# Fitting a nanobody to a DUF192 protein

A binder at this site has to cover greasy side chains on exposed β-strands while accommodating the acidic loops beside them. Burying carbon is generally favorable, but a polar group stripped of water needs a new partner. The target is a bacterial DUF192 domain-containing protein, and the binder is a nanobody (VHH).

Target sequence: MIITNSDRGTVLGEAIEVAVTAAQRVKGLLGRDCLADGQGLLFKGTSSLHTFFMQFPIDVVFMDKQGKVLKSARDVKPFKIVIAPFRSYYALELPVGSIDGSSTRVGDRVLFLEEDEPDSRIA

Starting nanobody: QVQLQESGGGLVQAGGSLRLSCAASGSIKRRDIITWYRQAPGKQREWVATMYGRRQLFYASSVEGRFTLSRDNAKNTVYLQMNSLKPEDTAVYYCNLIRRKTQYWGQGTQVTVSS

Folding the sequences together gives this model.
Amino acid sequence: MIITNSDRGTVLGEAIEVAVTAAQRVKGLLGRDCLADGQGLLFKGTSSLHTFFMQFPIDVVFMDKQGKVLKSARDVKPFKIVIAPFRSYYALELPVGSIDGSSTRVGDRVLFLEEDEPDSRIA
Amino acid sequence: QVQLQESGGGLVQAGGSLRLSCAASGSIKRRDIITWYRQAPGKQREWVATMYGRRQLFYASSVEGRFTLSRDNAKNTVYLQMNSLKPEDTAVYYCNLIRRKTQYWGQGTQVTVSS
């Protein structure tokens, strides 16, 4: 999945994973030693986050269901809680520096670009 | 390197229609992100619409229902059909293409909507 900031004309990530199942949501980024540039994890229907037992810091972006940025938190260290704002629906975990690198601010519109399934009947 | 050329701008009365074209110098790839922006004098650039893949179209609330994106892959061209134009739509319209992490911009086309 590609996630963009349409108001800034920037890319937040081009290889974003989506945590859909309860198991994926519980696991999160546990067991990883980093996020590479362009990677991240998107949670749908989530509220607050914690970074307990994580091995690295992250940037966090909370958005409403329409993709409007409600809150951003930079350089969230392990063993922290990040409180989701009212009406939050999406939570996006990114490499540290992603918020500044994309110029993302509260109120910006974010787009969620899903990969099209290739319709190839030709080799 | 991708070069973008916008066309189809002009002067039109309120309630009228225009079709903007964004012609790319090469093939538009399936993972290209194509966006229309507009900028009125003295204002910041405003997002208008984004096309990604075959079916993903996104519109700013100010233009939804009035503007329609389409493409002609044979001509390497993306279109913005603008209907029910208002004076507030007066701006220079820019085509943007993102391929991987690189952005390409056109030079813009002027749209002027008279009351």

Every structure and outcome here is a computer prediction, with no laboratory measurement behind it. Numbering is sequential along each chain, with no antibody scheme applied. Mutations are always in the binder, and target residues are marked as such. Each variant is made from, and compared with, the best design so far, called the working design.

## The acidic loops around target Glu14 and Glu115

Arg31 in CDR1 forms a salt bridge with target Glu115. Tyr52 in CDR2 hydrogen-bonds to that glutamate and rests against target Ile2 and Leu113. If Arg31Gln + Tyr52Val were built, would it be expected to beat the working design?

Probably not; it falls far short, and the model cannot place it reliably. Losing a charge and a large ring together may undermine this edge, though their shares cannot be separated.

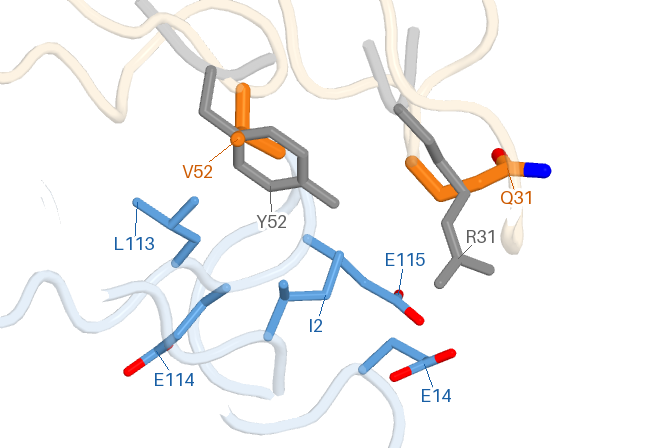
Tyr52Val and Arg31Gln near target Ile2, Leu113 and Glu115, with old side chains in gray, new ones in orange and target residues in blue. Only one of the repeated predictions is pictured each time, with dashes for its possible hydrogen bonds; the text counts only contacts that most of the models share.

Tyr52His changes only the ring that lies against target Ile2 and Leu113 and bonds to Glu115. How does it affect the modelled bound state?

It destabilizes it. Histidine keeps target Leu113 and bonds to the backbone of Glu114, but loses Ile2 and Glu115. Elsewhere, binder Lys101 loses its salt bridge to target Glu14. A smaller, more polar ring probably covers this hydrophobic spot less well.

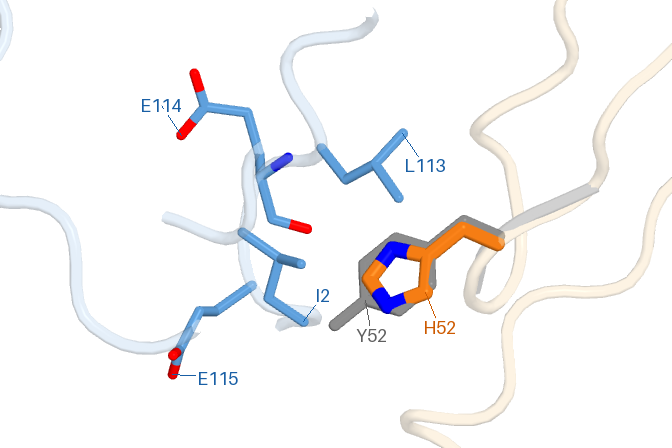
Tyr52His beside target Ile2, Leu113, Glu114 and Glu115.

Arg30 only grazes target Glu115 and Asp116. Is Arg30Tyr predicted to bind better or worse?

Neither; it is about the same, and Arg30 stays. The tyrosine finds no lasting partner, which suggests that little rests on this position in the present design. The bridge from binder Lys101 to target Glu14 disappears here too, without evident cost.

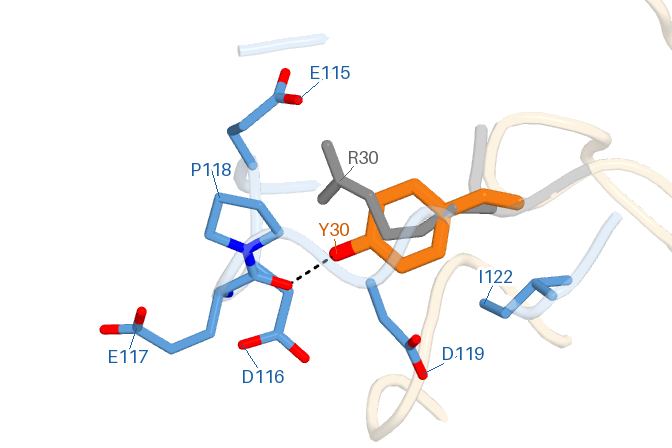
Arg30Tyr with target Glu115, Asp116 and the residues that follow.

Arg30Val + Lys101Phe replaces that peripheral arginine and the CDR3 lysine that lies against target Glu14 and pairs with its charge. Is the effect on predicted affinity enhancing, neutral or detrimental?

Detrimental. Val30 makes no persistent contact, while Phe101 touches target Val11 and Glu14 without a salt bridge. An uncharged ring may be a poor neighbor for the carboxylate, although the valine could also contribute.

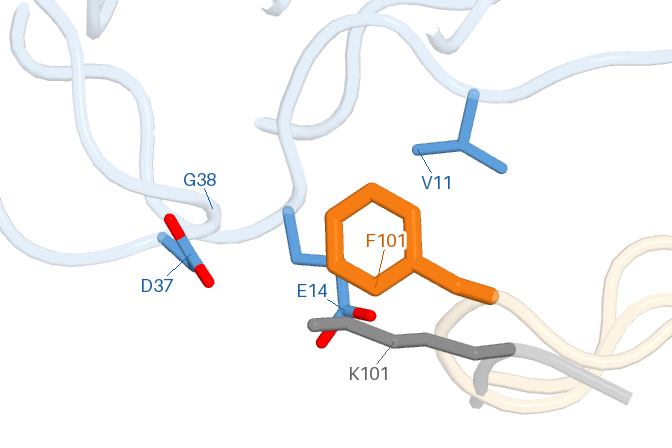
Lys101Phe among target Val11, Glu14, Asp37 and Gly38.

Arg31Glu + Lys101Phe alters the residues bridging to target Glu115 and Glu14, respectively. Would this variant be expected to outdo the working design?

Probably not; it falls short. Glu31 has no stable partner, and Phe101 again meets target Val11 and Glu14. Removing positive charges and adding a negative one plausibly makes a poorer match to these acidic loops.

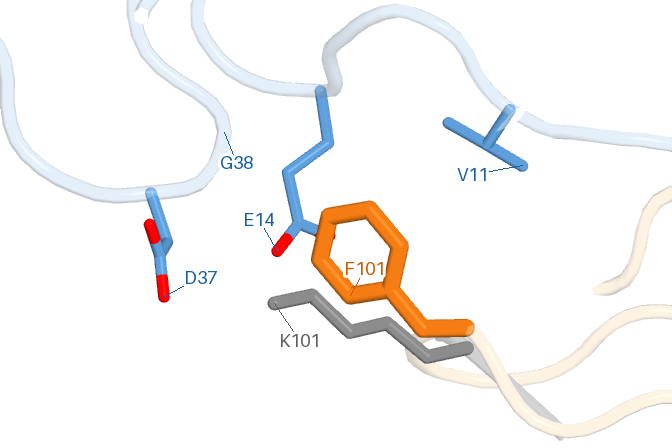
Lys101Phe, from the variant that also carries Arg31Glu, near target Val11 and Glu14.

## The face around target Leu111 and Leu113

Thr50 in CDR2 sits against target Leu111, while Arg31 pairs with target Glu115. What does Arg31Tyr + Thr50Met do to the computed bound state?

It destabilizes it greatly. Met50 reaches both target Leu111 and Leu113, but Tyr31 holds no contact, and binder Lys101 loses its bridge to target Glu14. The extra hydrophobic contact may fail to repay the lost charge pairing, or methionine may crowd the face.

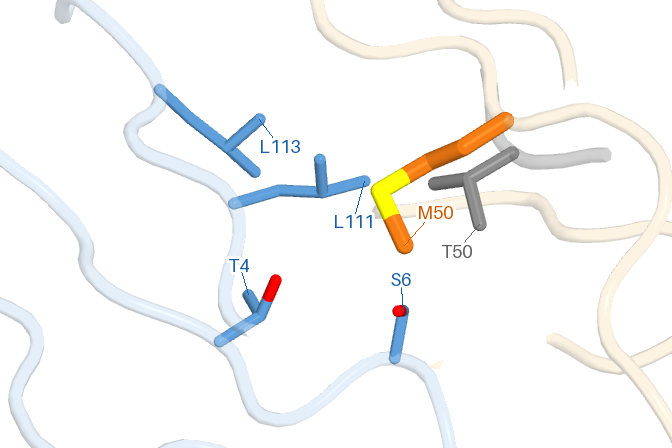
Thr50Met with target Thr4, Ser6, Leu111 and Leu113.

Ile33 in CDR1 leans on target Leu113, whereas Arg55 in CDR2 has no regular contact. Would someone ordering Ile33Ala + Arg55Asn expect better or worse binding?

Worse; predicted binding drops. Ala33 scarcely reaches the leucine, and Asn55 remains unengaged. Lost hydrophobic cover is the simplest explanation, though removing a positive charge near an acidic surface could matter too.

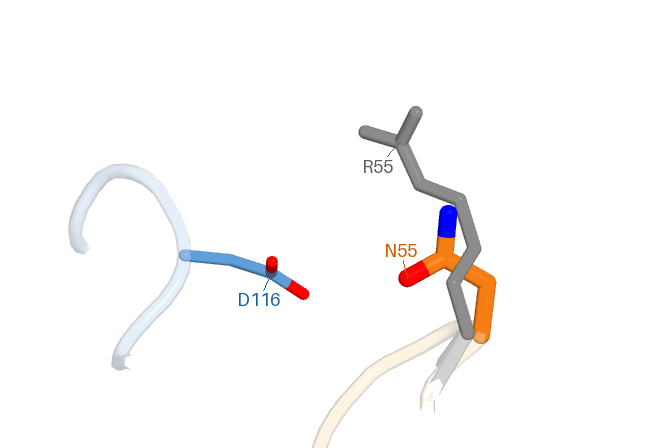
Arg55Asn near target Asp116.

Gly53 just brushes target Asp116. Gln56 lies along target Leu113 and Glu114 and hydrogen-bonds to the latter's backbone. How should the effect of Gly53Asn + Gln56Met on predicted affinity be classed?

As detrimental. Asn53 gains nothing, and Met56 keeps the same neighbors but loses the hydrogen bond. That points to a role for the glutamine amide, although replacing glycine might also strain the loop.

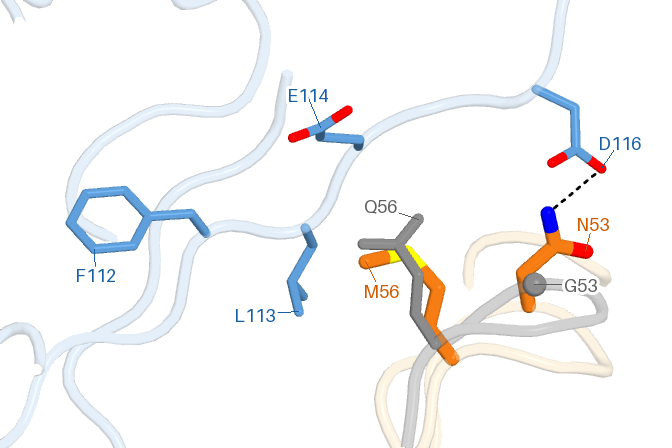
Gln56Met and Gly53Asn beside target Phe112, Leu113, Glu114 and Asp116.

Ile33 touches target Leu113, and Phe58 in CDR2 spans target Leu111 and Leu113. Would Ile33Arg + Phe58Trp be expected to bind more tightly than the working design?

Probably not; it does worse, and the nanobody docks differently. Arg33 now meets target Thr10 and Val11, while Trp58 meets target Thr4, Ser6 and Gly9. The added charge, the added bulk or both may be hard to accommodate over the leucines.

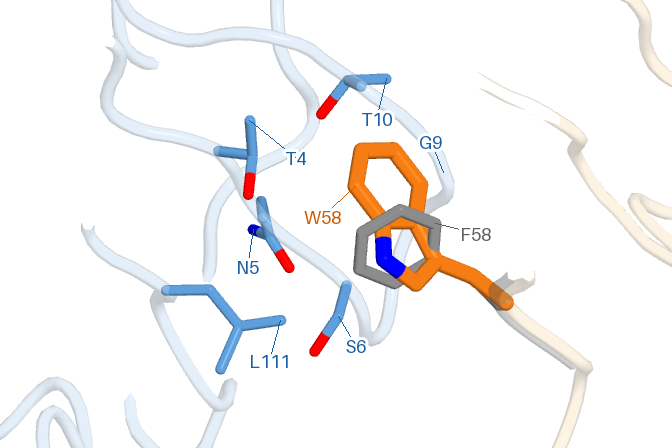
Phe58Trp near target Thr4, Ser6, Gly9 and Leu111, with the old binder laid onto the new pose.

Thr50Ala + Lys101Arg changes the threonine against target Leu111 and the lysine paired with target Glu14. How does the modelled bound state respond?

It is destabilized. Ala50 hardly touches the leucine. Arg101 keeps the salt bridge and adds contact with target Val11, including a backbone hydrogen bond. The thinner packing at position 50 therefore looks the likelier cause, but neither mutation is tested alone.

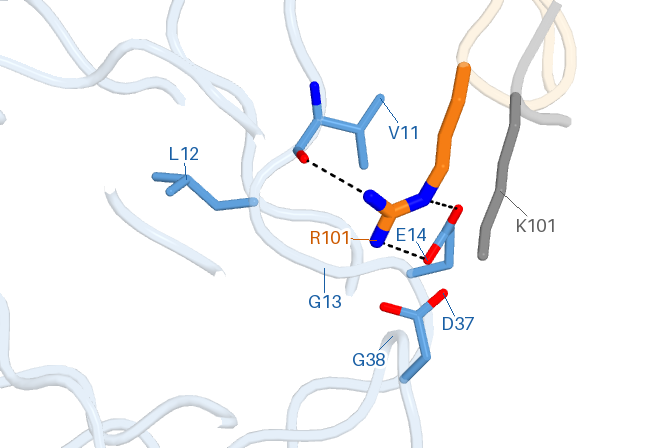
Lys101Arg with target Val11, Glu14 and Asp37.

Tyr52Phe removes the hydroxyl that bonds to target Glu115 from the ring touching target Ile2 and Leu113. Is predicted binding better or worse?

Better, and this variant becomes the working design. Phe52 retains both hydrophobic partners and also lies against target Glu114 and Glu115. The hydroxyl's bond may not have repaid the cost of shedding water. Taken with the histidine result, this suggests that the position favors a nonpolar ring.

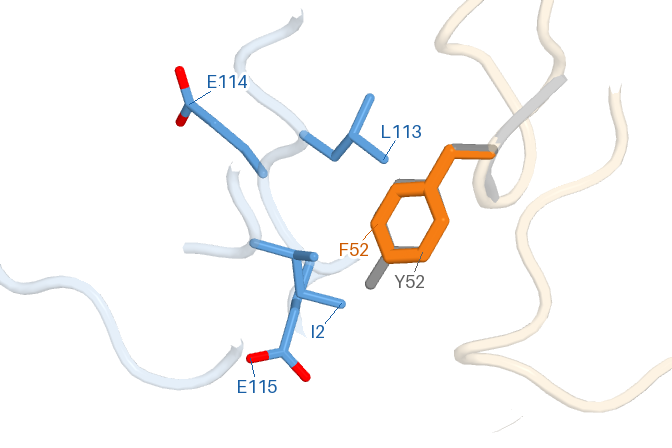
Tyr52Phe beside target Ile2, Leu113, Glu114 and Glu115.

Ile33 and Gln56 both touch target Leu113, and the glutamine also contacts target Glu114 and bonds to its backbone. Is Ile33Val + Gln56Val enhancing, neutral or detrimental for predicted affinity?

Strongly detrimental, with no trustworthy binding arrangement emerging. Both side chains are shorter, and valine's cannot hydrogen-bond. Either change could loosen the hold on this strand.

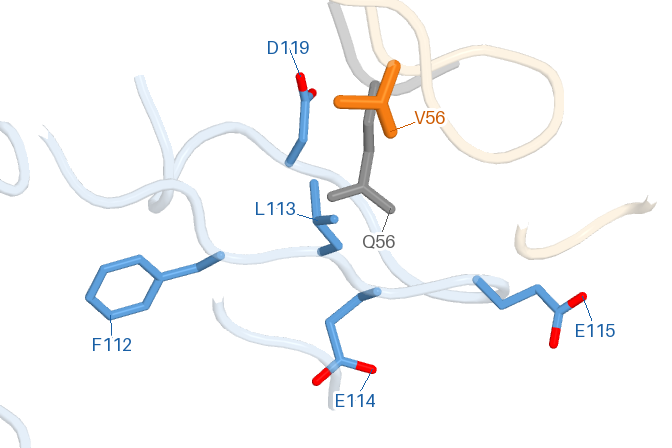
Gln56Val near target Leu113, Glu114 and Glu115.

## CDR3 along target Gly9 to Glu14

In the working design, Ile98 only skims target Gly9 and Val11, while Lys101 touches target Glu14 and forms a salt bridge with target Asp37. Would Ile98Leu + Lys101Arg be expected to beat it?

Most likely, yes, and both mutations are carried forward. Leu98 settles against target Thr10 and Val11. Arg101 touches target Val11 and bridges to both Glu14 and Asp37, and binder Gln103 gains packing against target Gly9.

Leucine branches farther from the backbone, which may improve its reach, and arginine's broad charged head can serve neighboring carboxylates. The gain belongs to the pair, since arginine's earlier appearance with Thr50Ala brought no improvement.

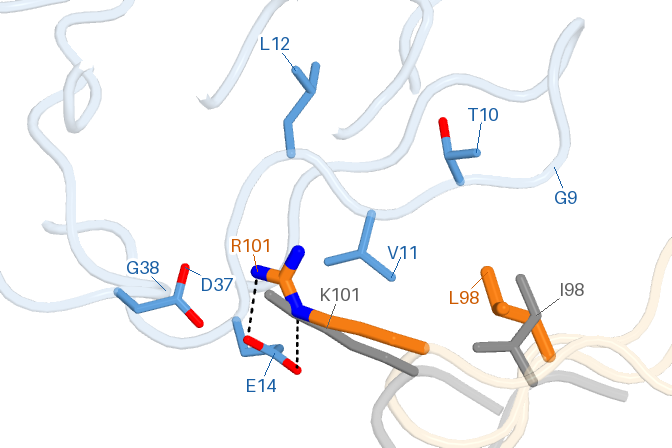
Lys101Arg and Ile98Leu with target Thr10, Val11, Glu14 and Asp37.

Arg100 makes only glancing contact with target Val11 and Glu14. Gln103 rests on target Gly9 and hydrogen-bonds to its backbone. What does Arg100Gly + Gln103Asn do to the predicted bound state?

It stabilizes it, giving a new working design. Gly100 barely meets target Val11, and Asn103 keeps the hydrogen bond without the packing. Binder Leu98 also loses target Thr10. These contacts do not explain the gain; glycine might ease the loop's turn, or the shorter amide might be easier to fix in place.

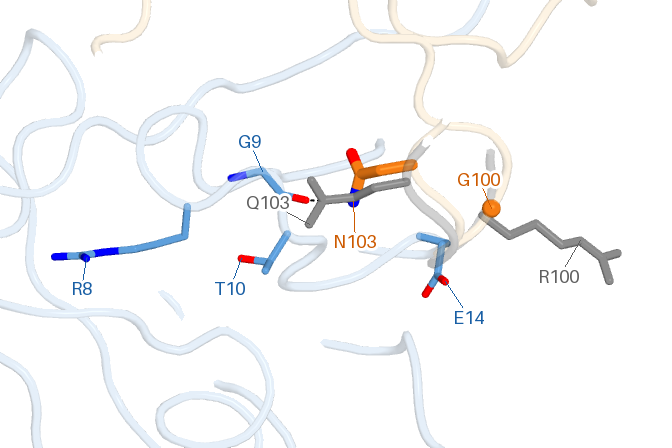
Gln103Asn and Arg100Gly near target Arg8, Gly9, Thr10 and Glu14.

## CDR2 and CDR3 against the target's strands

Phe58 covers target Leu111 and Leu113. Would someone ordering Phe58Leu expect better or worse binding?

Worse; predicted binding drops. Leu58 reaches only target Leu111, and binder Gln56 no longer lies against target Glu114. New hydrogen bonds, from binder Arg54 to target Asp116 and from binder Gln56 to the backbone of target Phe112, do not compensate. The ring's breadth seems necessary to span the leucines.

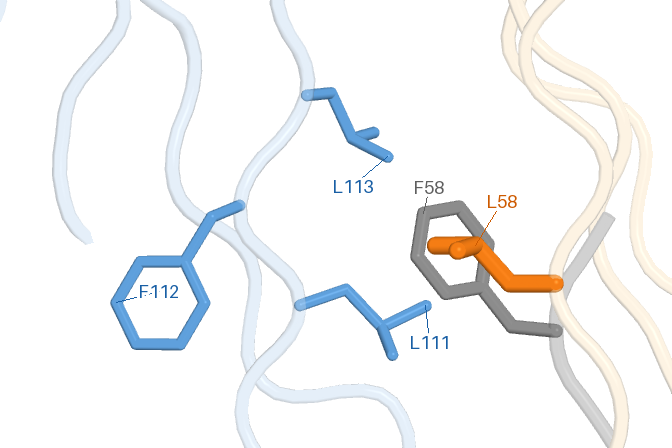
Phe58Leu with target Leu111, Phe112 and Leu113.

Leu98 contacts target Val11, and Asn103 bonds to the backbone of target Gly9. How should Leu98Ile + Asn103Asp be classed for predicted affinity?

As strongly detrimental. Ile98 still touches target Val11, but Asp103 loses the hydrogen bond and only brushes target Gly9. Binder Arg54 gains a backbone hydrogen bond to target Asp116, to little avail. Aspartate is the likelier culprit, because it cannot donate a hydrogen bond as an amide does and it brings negative charge to an acidic site. The isoleucine may share the cost.

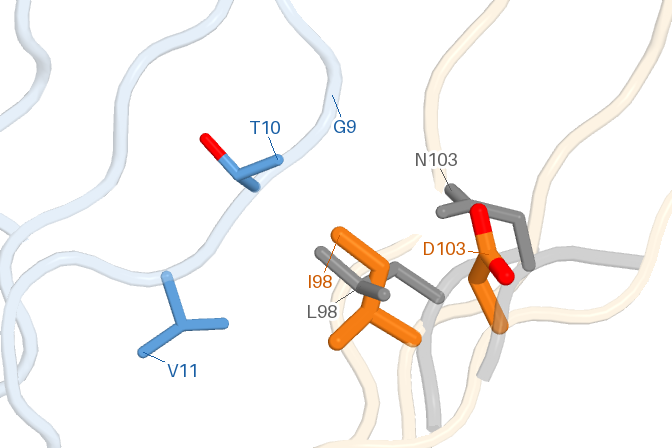
Leu98Ile and Asn103Asp beside target Gly9, Thr10 and Val11.

Gln56 lies along target Leu113 and Glu114, bonding to the Glu114 backbone. Would Gln56Val alone be expected to surpass the working design?

Probably not; it falls far short, and its position on the target becomes uncertain. This mutation is thus enough to unsettle the modelled complex. Glutamine probably supplies both reach and a backbone bond, whereas methionine offers only the reach and valine neither.

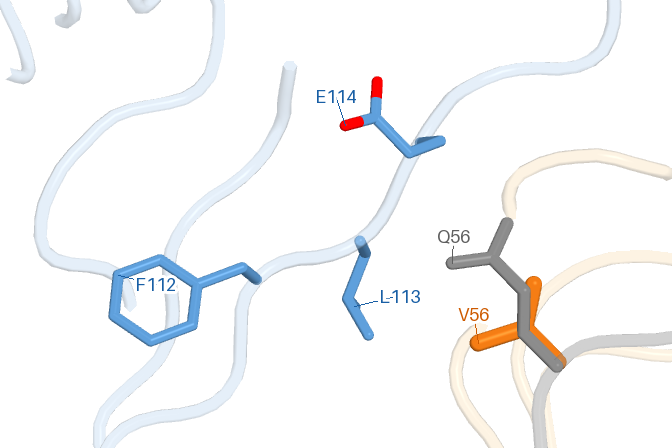
Gln56Val near target Phe112, Leu113 and Glu114, with the variant laid onto the earlier design's pose.

## What this target wants

The best design overall carries Tyr52Phe + Ile98Leu + Arg100Gly + Lys101Arg + Gln103Asn. It is predicted to bind far better than the starting nanobody, with a confidently modelled interface.

Final nanobody: QVQLQESGGGLVQAGGSLRLSCAASGSIKRRDIITWYRQAPGKQREWVATMFGRRQLFYASSVEGRFTLSRDNAKNTVYLQMNSLKPEDTAVYYCNLLRGRTNYWGQGTQVTVSS

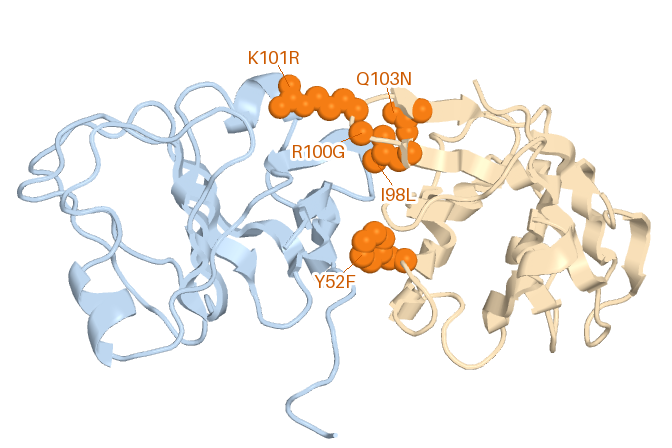
The whole final complex, with the target in pale blue, the binder in pale orange and side chains that differ from the start as orange spheres.

The predictions favor closely fitted hydrophobic cover at the center. Binder Phe52 meets target Ile2 and Leu113, Phe58 spans target Leu111 and Leu113, and Ile33 and Thr50 fill in beside them. Binder Leu98 covers target Val11. Framework Trp47 and Tyr37 also contribute contacts, to target Leu111 and Ser6 respectively, though neither was varied.

Around that center, they favor neutral amides that bond to the target's backbone: binder Gln56 to Glu114, and binder Asn103 to Gly9. They also favor positive charge facing the acidic loops, with binder Arg31 at target Glu115 and binder Arg101 between target Glu14 and Asp37. Binder Arg30 also reaches target Glu115 in the final model, although it was replaceable earlier, and position 100 needs no side chain.

The clearest changes to avoid, each tested alone, are histidine at binder position 52, valine at 56 and leucine at 58. Paired mutations also caution against removing the charge at 31, placing phenylalanine at 101 or aspartate at 103, and resizing 33 or 50. Extra contacts do not reliably improve predicted binding here; what seems to count is how well each side chain suits the surface it faces.